# Exploring an antibody interface with YgiN

The target was the quinol monooxygenase YgiN from Pseudomonadota, possibly a single domain of it.

Target sequence: MIVRTACLEGTVKPEDIDRFDAFIASEVVPLMKRFPGVRSVRVMRAQAVEDNGPMLHMTFESVYDTVDAMDHAFAHPVRQMLKRKMAEAMPLFEGRLFHITQKLLADEPVLATPELRGTDGSQES

Starting antibody Fv: VH: QVQLVQSGAEVKKPGASVKVSCKASGYTFTSFNLNWVRQAPGQGLEWMGEIWPYFGFAYYDEKFQGRVTMTRDTSISTAYMELSRLRSDDTAVYYCARIPDIRRFVLAYWGQGTTVTVSS VL: DIQMTQSPSFLSASVGDRVTITCRASQSISNYLAWYQQKPEKAPKRLIYKASNLESGVPSRFSGSGSGTEFTLTISSLQPEDFATYYCQQRYKKPYTFGQGTKLEIK

In silico complex, binder last:
Amino acid sequence: MIVRTACLEGTVKPEDIDRFDAFIASEVVPLMKRFPGVRSVRVMRAQAVEDNGPMLHMTFESVYDTVDAMDHAFAHPVRQMLKRKMAEAMPLFEGRLFHITQKLLADEPVLATPELRGTDGSQES
Amino acid sequence: QVQLVQSGAEVKKPGASVKVSCKASGYTFTSFNLNWVRQAPGQGLEWMGEIWPYFGFAYYDEKFQGRVTMTRDTSISTAYMELSRLRSDDTAVYYCARIPDIRRFVLAYWGQGTTVTVSS
Amino acid sequence: DIQMTQSPSFLSASVGDRVTITCRASQSISNYLAWYQQKPEKAPKRLIYKASNLESGVPSRFSGSGSGTEFTLTISSLQPEDFATYYCQQRYKKPYTFGQGTKLEIK
């Protein structure tokens, strides 16, 4: 599987953060979900940047089966609709926009450990 | 290294339009917005607006409402500023400019400027 | 729009003098203020970002201070190359307005 990530590296001023987040959730995410063949979307705002790392403010992830599936989706008119909506938010943002395409190596759910039986049964643990 | 190279000087009559170009090099053109700033002779700096080349959409100062259009061609890493219905008080040097990085809110990379003269 | 007012508009001073230029905002801009130096027929040169942070290569005789609505640029010991026009710019809210400028001339 392939993950395409758009990265906003920079700043939205503290007084604008809630308005920016709300616009992304209400106007941008619905369009991301309309790309043909998209499996899932994830949008995240950084809580902290440590170790002098990149000042990522927000990342926009979209998952596809293959690079060919992604290329097909990116030819659809919804891409221009997304760019139009995203551009309405960009006046609140100062920084750099860039993109990463990644091969998804693992996406494994982690199940809760069945702890109650293990704590009573010393033979099993 | 980042460079912004602008088109040459222009002389225009009142009522005409002018289109100034700004060719970017040394960075990914679609990754940063570009600012347009002008300066009339003997006057101060005036922020006109900005464009995000990735999106192709611009934000304008309302002072220029209906007269300014900012566009770009990503295939040649070039931004454009067009000012229409020119008046004599549009005589100025026009600059394109960019921030130095994502941490510093100051215009660091400036084009060399384009002199536009509007005269009868 | 946020109005930026510089004072004085003109300043005459001698080499070695301490000079102070003031910039006032019509509403709070936190610390989102930049200072520029401009010499005749040249593009502006960045000096200070976020009110008080010197840009790389700017001499240490330059300093900036302030927050909210009142900001100052100080040159502690004026040098011959410092005779120029100085501009402040707020970068808090678009449109990113400039002050009208302060022309610093040799006396």
């Amino acid at each position: 599987m392939i993950v395409r990530t758009a990265c906003l590296e920079g700043t939205v001023k503290p007084e604008d953060i809630d308005r920016f987040d709300a616009f992304i959730a209400s106007e941008v995410v619905p369009l991301m979900k309309r790309f043909p063949g998209v499996r899932s979307v994830r949008v995240m705002r950084a809580q902290a940047v440590e170790d002098n790392g990149p000042m990522l403010h927000m990342t926009f992830e979209s998952v596809y089966d293959t690079v060919d599936a992604m290329d097909h989706a990116f030819a659809h008119p919804v891409r221009q609709m997304l760019k139009r909506k995203m551009a309405e938010a960009m006046p609140l943002f100062e920084g750099r926009l860039f993109h990463i395409t990644q091969k998804l190596l693992a996406d494994e759910p982690v199940l809760a450990t069945p702890e109650l039986r293990g704590t009573d049964g010393s033979q099993e643990s | 290294q980042v460079q912004l190279v602008q088109s040459g000087a222009e002389v225009k009559k009142p009522g005409a339009s002018v289109k100034v170009s700004c060719k970017a090099s040394g960075y990914t053109f679609t990754s940063f917005n570009l600012n347009w700033v002008r300066q009339a002779p003997g006057q101060g700096l005036e922020w006109m607006g900005e464009i995000w080349p990735y999106f192709g959409f611009a934000y304008y100062d309302e002072k220029f409402q209906g007269r300014v259009t900012m566009t770009r061609d990503t295939s040649i890493s070039t931004a454009y500023m067009e000012l229409s219905r020119l008046r004599s008080d549009d005589t100025a040097v026009y600059y394109c400019a960019r921030i130095p990085d994502i941490r510093r809110f100051v215009l660091a990379y400036w084009g060399q400027g384009t002199t536009v003269t509007v005269s009868s | 729009d946020i109005q930026m007012t510089q004072s004085p508009s003109f300043l005459s001073a001698s080499v070695g003098d301490r000079v102070t230029i003031t910039c006032r905002a019509s509403q709070s801009i936190s610390n989102y203020l930049a200072w520029y130096q401009q010499k005749p027929e040249k593009a502006p040169k960045r000096l200070i970002y976020k009110a008080s942070n010197l840009e790389s290569g700017v001499p240490s005789r330059f300093s900036g201070s302030g927050s909210g609505t009142e900001f100052t640029l100080t040159i502690s010991s004026l040098q011959p190359e410092d005779f120029a026009t100085y501009y402040c710019q707020q970068r808090y809210k678009k449109p990113y307005t400039f002050g009208q400028g302060t022309k610093l001339e040799i006396k």

The site combined a helical face (R79 to P91), a neighboring loop and strand (F93 to H99), and patches around E9 to E15 and N52 to M55. Target residues carry no prefix, while H: and L: mark the antibody's heavy and light chains, each numbered sequentially.

All structures and outcomes here were predicted rather than measured, and real binding may differ. Each mutant was built from and compared with the template, the best design up to that point.

## 1. H:L107K

H:L107, in CDR-H3, had no steady target contact. The calculation strongly disfavored lysine, and the template was kept. No reliable complex emerged, so contacts could not explain the result.

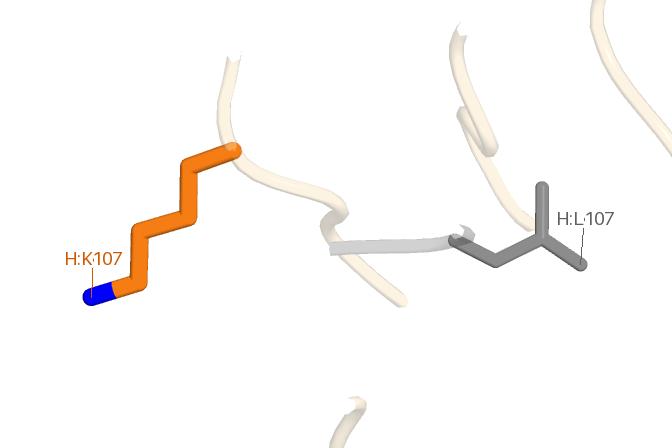
H:L107K overlaid on the template's pose, with the old side chain gray, the new one orange, and no target residue (blue in close-ups) near enough to draw. Each close-up shows one of several predicted models, with close polar atoms joined by dashes; the text counts only contacts that most of the models share.

## 2. H:F57W

H:F57, in CDR-H2, rested against the helical residues R84 and A87. The mutant was expected to be a much weaker binder and was dropped. It could not be placed confidently, perhaps because the larger ring did not fit beside the helix.

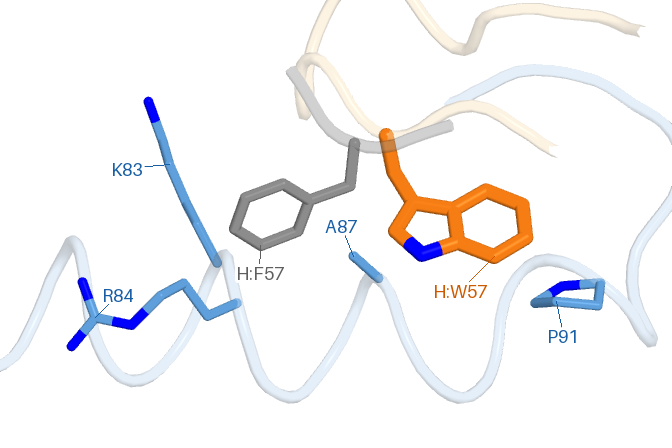
H:F57W with target K83, R84, A87 and P91.

## 3. L:Y32F

L:Y32, in CDR-L1, lay against K13. The calculation was indifferent to phenylalanine, leaving the template unchanged. The ring still met K13, suggesting that the hydroxyl added little.

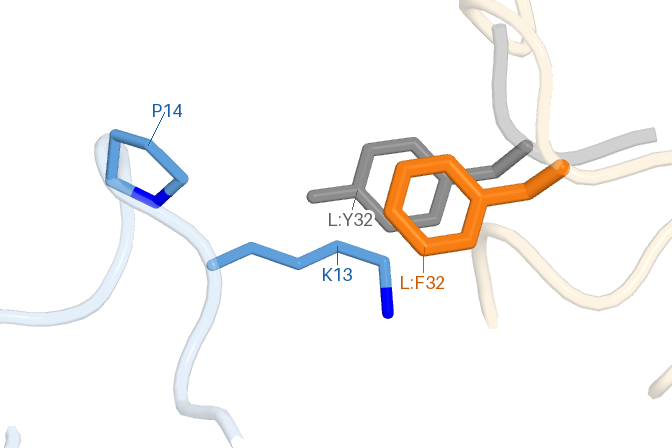
L:Y32F with target K13 and P14.

## 4. H:Y54D

H:Y54, in CDR-H2, touched K83, L97 and H99 and hydrogen-bonded to H99. Aspartate was heavily disfavored and discarded. No dependable pose was found; a short, charged side chain probably could not span helix and strand as the ring had.

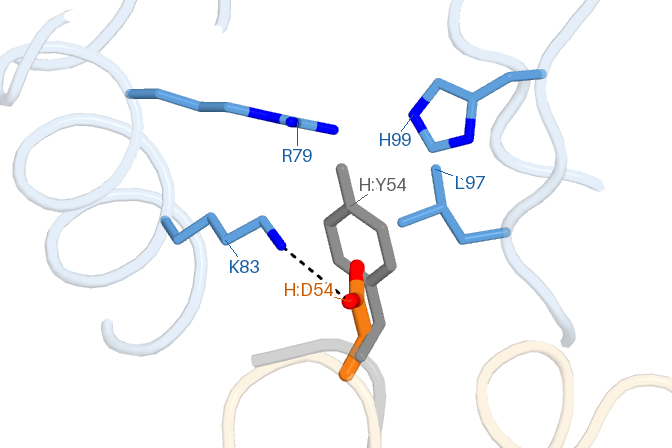
H:Y54D among target R79, K83, L97 and H99.

## 5. H:I99K

H:I99, in CDR-H3, only grazed E94 and G95. A weaker binder was predicted, so the template stood. Lysine formed a salt bridge with E94, but the H:S31 backbone bond to L97 and the H:Y54 bond to H99 disappeared. Accommodating a charge here may have cost more than the bridge returned.

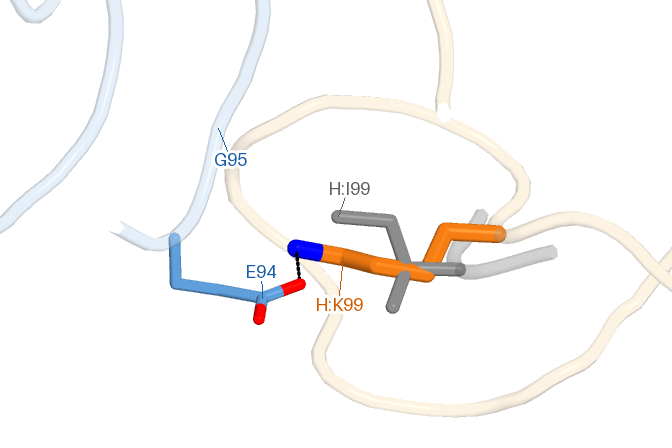
H:I99K beside target E94 and G95.

## 6. H:I99L

The same isoleucine, at the fringe of E94 and G95, became leucine. The calculation favored this mutant, which became the template.

Leucine made no steady target contact itself. Elsewhere, H:R103 gained a salt bridge with E9 and H:F57 replaced H:Y59 against P91, although H:Y54 lost its bond to H99. Moving the side chain's branch point may have let the loop settle differently.

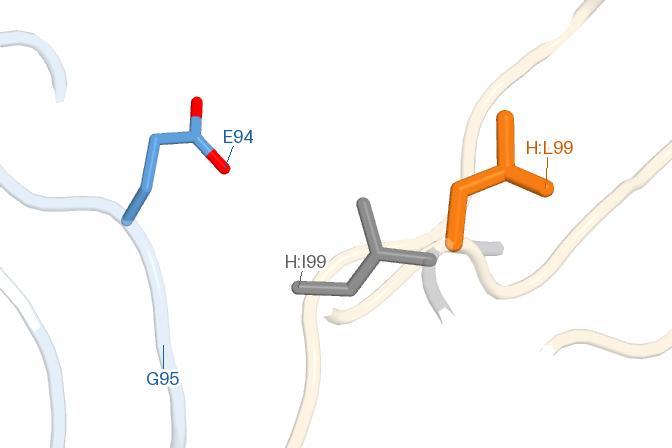
H:I99L beside target E94 and G95.

## 7. H:P100I

H:P100, next along CDR-H3, lacked any lasting target contact. Isoleucine was expected to give a stronger binder and was carried forward.

It packed against G95, while H:I102 reached G10 and H:R104 took over the E9 salt bridge from H:R103. Glycine leaves the strand's backbone exposed, and covering it probably helped, as might releasing proline's constraint on the loop.

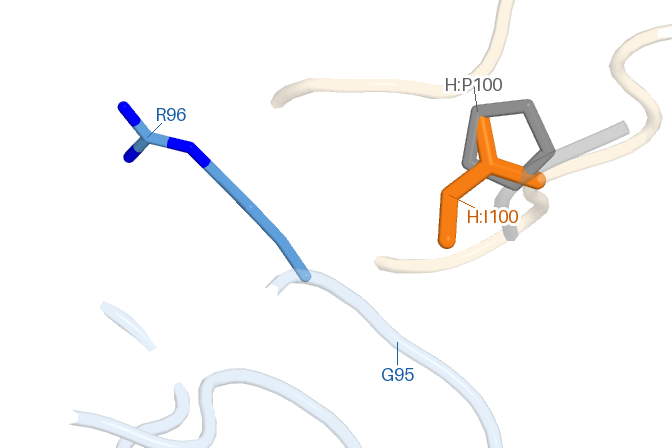
H:P100I with target G95 and R96.

## 8. L:K93D

L:K93, in CDR-L3, did not consistently touch the target. Reversing its charge left the prediction about level and was not adopted. Aspartate formed a salt bridge with K13, whose benefit may have been offset by the cost of shedding water.

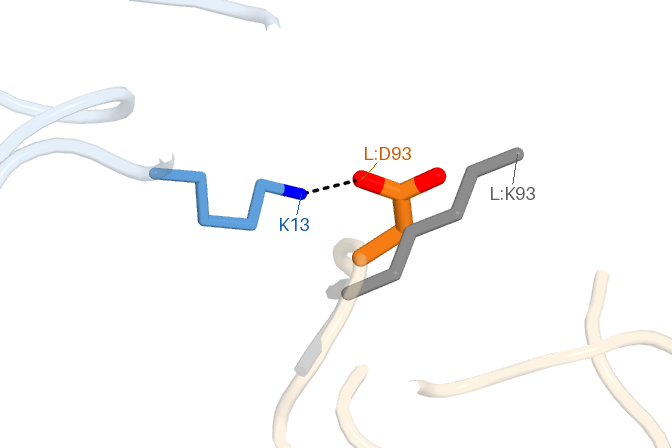
L:K93D near target K13.

## 9. H:W52D/H:F55P

In CDR-H2, H:W52 contacted M90 and F93, while H:F55 lay among K83, M86, A87, M90 and L97. The pair was sharply disfavored and set aside. No credible pose remained. Removing two aromatic rings from a largely hydrophobic patch was the likely cause, though neither substitution was tested alone.

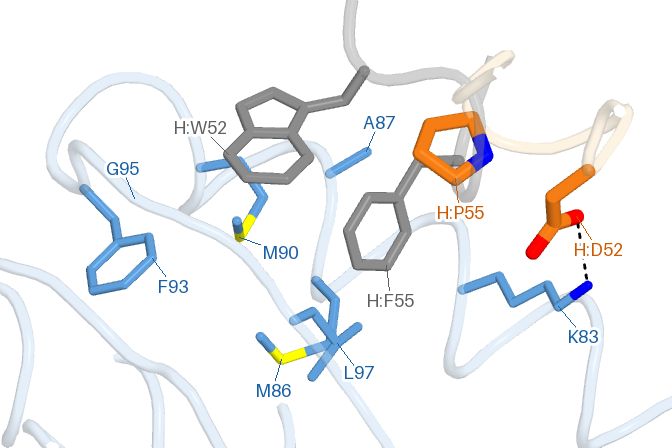
H:W52D/H:F55P with target M86, A87, M90, F93 and L97.

## 10. H:I102V

H:I102, in CDR-H3, touched E9, G10 and G95. Valine was neither favored nor disfavored, so isoleucine stayed. The smaller residue met G10 and E94, while H:F105 picked up E9, possibly compensating for the missing carbon.

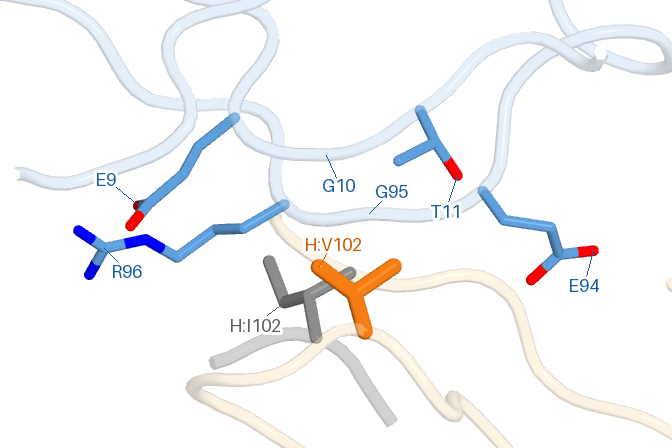
H:I102V with target E9, G10, E94 and G95.

## 11. H:R103A/L:Y92E

H:R103, in CDR-H3, hydrogen-bonded to the G53 backbone and touched M55. L:Y92, in CDR-L3, packed against and hydrogen-bonded to K13 and E15. This mutant was expected to bind more weakly and was not kept.

Alanine lost the arginine's contacts, and glutamate kept only the K13 packing while bringing negative charge near E15. Either change could have been responsible.

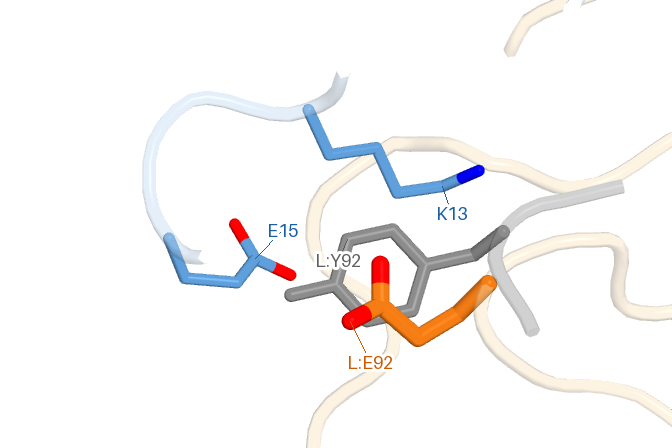
L:Y92E with target K13 and E15.

## 12. H:L107K/L:Y96L

H:L107 still had no steady target contact, whereas L:Y96, in CDR-L3, leaned on and hydrogen-bonded to E94. Favored by the calculation, the double mutant became the template.

Neither new residue steadily touched the target. However, H:Y54 gained hydrogen bonds to R79 and H99, H:F57 reached K83, and H:E50 no longer sat near the like-charged E94. L:K94 lost a salt bridge with E94.

The pair may have adjusted how the two chains sat against the target. H:L107K alone had fared badly on the starting design, so its effect apparently depended on its surroundings, and neither substitution could be credited separately.

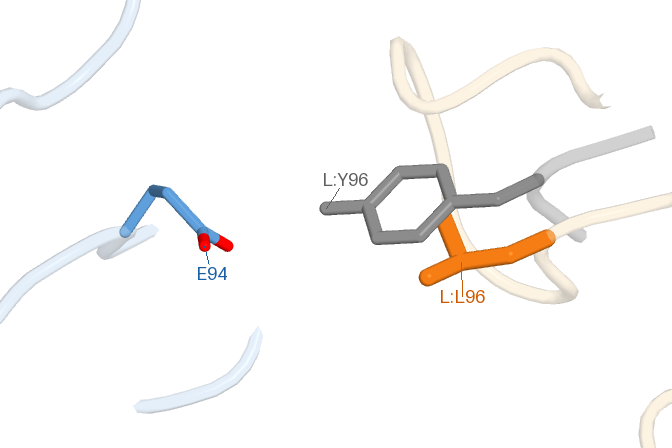
L:Y96L near target E94.

## 13. H:S31L

H:S31, in CDR-H1, hydrogen-bonded to the L97 backbone through both its own backbone and its hydroxyl. A far weaker binder was predicted, and serine was retained.

Leucine kept the backbone pairing and packed against L97 and F98, but the hydroxyl bond vanished, as did the H:Y54 bond to R79. This strand edge seemed to suit a small polar residue better than added bulk.

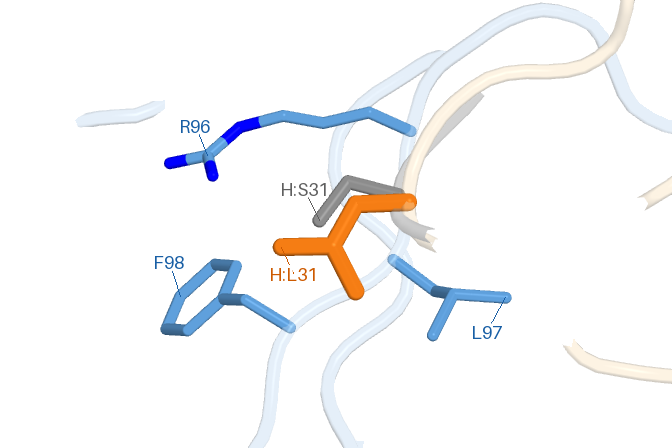
H:S31L alongside target R96, L97 and F98.

## 14. H:D101T/H:I102V

In CDR-H3, H:D101 sat near the like-charged E94, and H:I102 touched E9, G10, E94 and G95. The calculation showed no clear preference, so the template remained. Threonine hydrogen-bonded to E94, but valine lost E9 and H:R103 left M55. Gains and losses may have canceled.

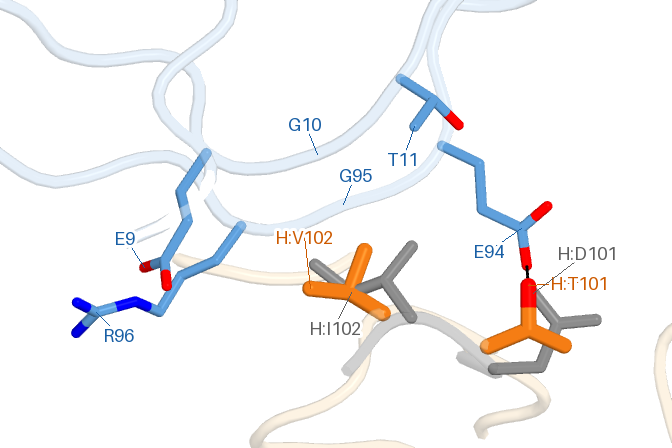
H:D101T/H:I102V with target E9, G10, E94 and G95.

## 15. H:D101A/L:Y92D

H:D101 lay close to E94, while L:Y92 engaged K13 and E15. Predicted binding hardly moved, and neither substitution was kept.

Alanine made a backbone hydrogen bond with E94. The new aspartate formed a salt bridge with K13 but traded the E15 contacts for a like-charge approach. Relieving one repulsion while creating another may have evened out.

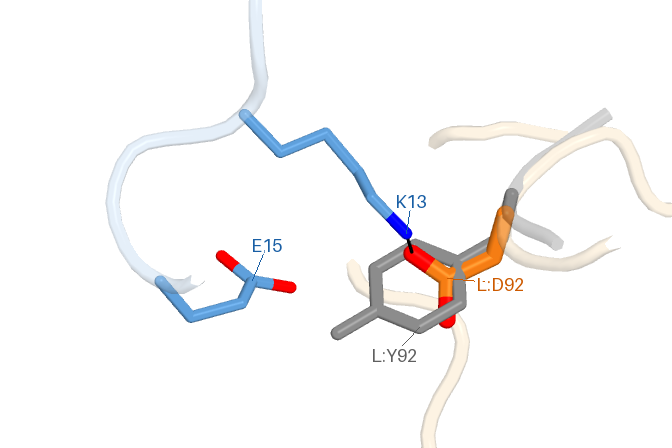
L:Y92D with target K13 and E15.

## 16. H:I102V

Valine was tried alone on the newer template, where H:I102 contacted E9, G10, E94 and G95. Again the calculation rated it about equal, and isoleucine stayed. Valine held G10 and E94 while H:F105 covered E9, suggesting that either branched residue could serve.

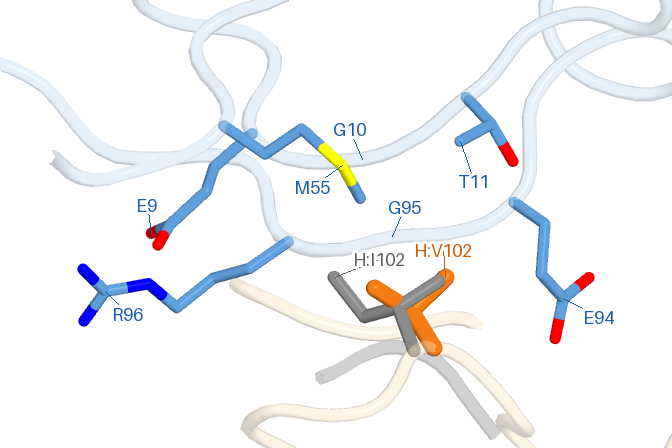
H:I102V amid target E9, G10, M55, E94 and G95.

## 17. L:K94Y

L:K94, in CDR-L3, hydrogen-bonded to the P91 backbone. Tyrosine was disfavored by the calculation and left out. It packed on P91 without that bond, while H:Y54 lost R79 and H:F57 lost K83. Flexible lysine probably reached the carbonyl more easily than a rigid ring could.

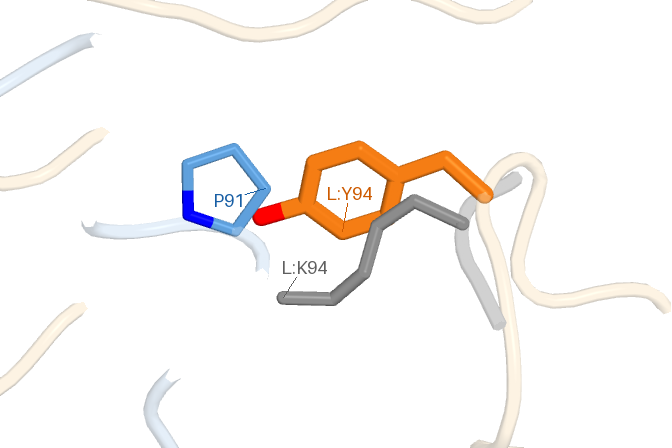
L:K94Y beside target P91.

## The resulting design

The best design was mutant 12, carrying H:I99L/H:P100I/H:L107K/L:Y96L. It was expected to be a much stronger binder than the starting antibody, and its interface was modelled with confidence.

Final sequence: VH: QVQLVQSGAEVKKPGASVKVSCKASGYTFTSFNLNWVRQAPGQGLEWMGEIWPYFGFAYYDEKFQGRVTMTRDTSISTAYMELSRLRSDDTAVYYCARLIDIRRFVKAYWGQGTTVTVSS VL: DIQMTQSPSFLSASVGDRVTITCRASQSISNYLAWYQQKPEKAPKRLIYKASNLESGVPSRFSGSGSGTEFTLTISSLQPEDFATYYCQQRYKKPLTFGQGTKLEIK

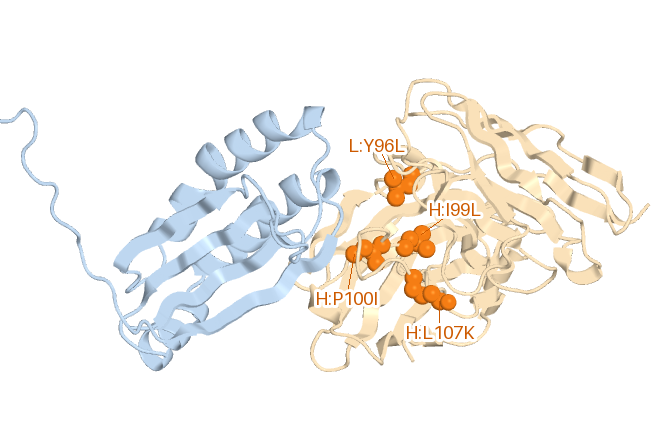
The final complex, with the target pale blue, the antibody pale orange, and side chains differing from the start as orange spheres.

## What this target wants from a binder

The predictions favored aromatic residues at H:W52, H:Y54, H:F55 and H:F57, covering the helical face and adjoining strand. They also favored hydrogen bonds to the target's backbone, from a small hydroxyl at H:S31 and a flexible donor at L:K94.

In CDR-H3, the preferred design placed leucine at H:99, isoleucine at H:100 over G95, and a branched hydrophobic residue at H:102. H:R104 and L:R91 paired with E9 and E94, H:R103 reached the loop around G53, and rings at L:Y32 and L:Y92 lay against K13. H:L107K/L:Y96L was favored as a pair, apparently acting indirectly.

The predictions argued against stripping the CDR-H2 rings, enlarging H:F57 or H:S31, placing lysine at H:99, or putting tyrosine at L:94. New salt bridges alone did not ensure a gain, and the favored substitutions mostly lay at positions that had made little direct contact.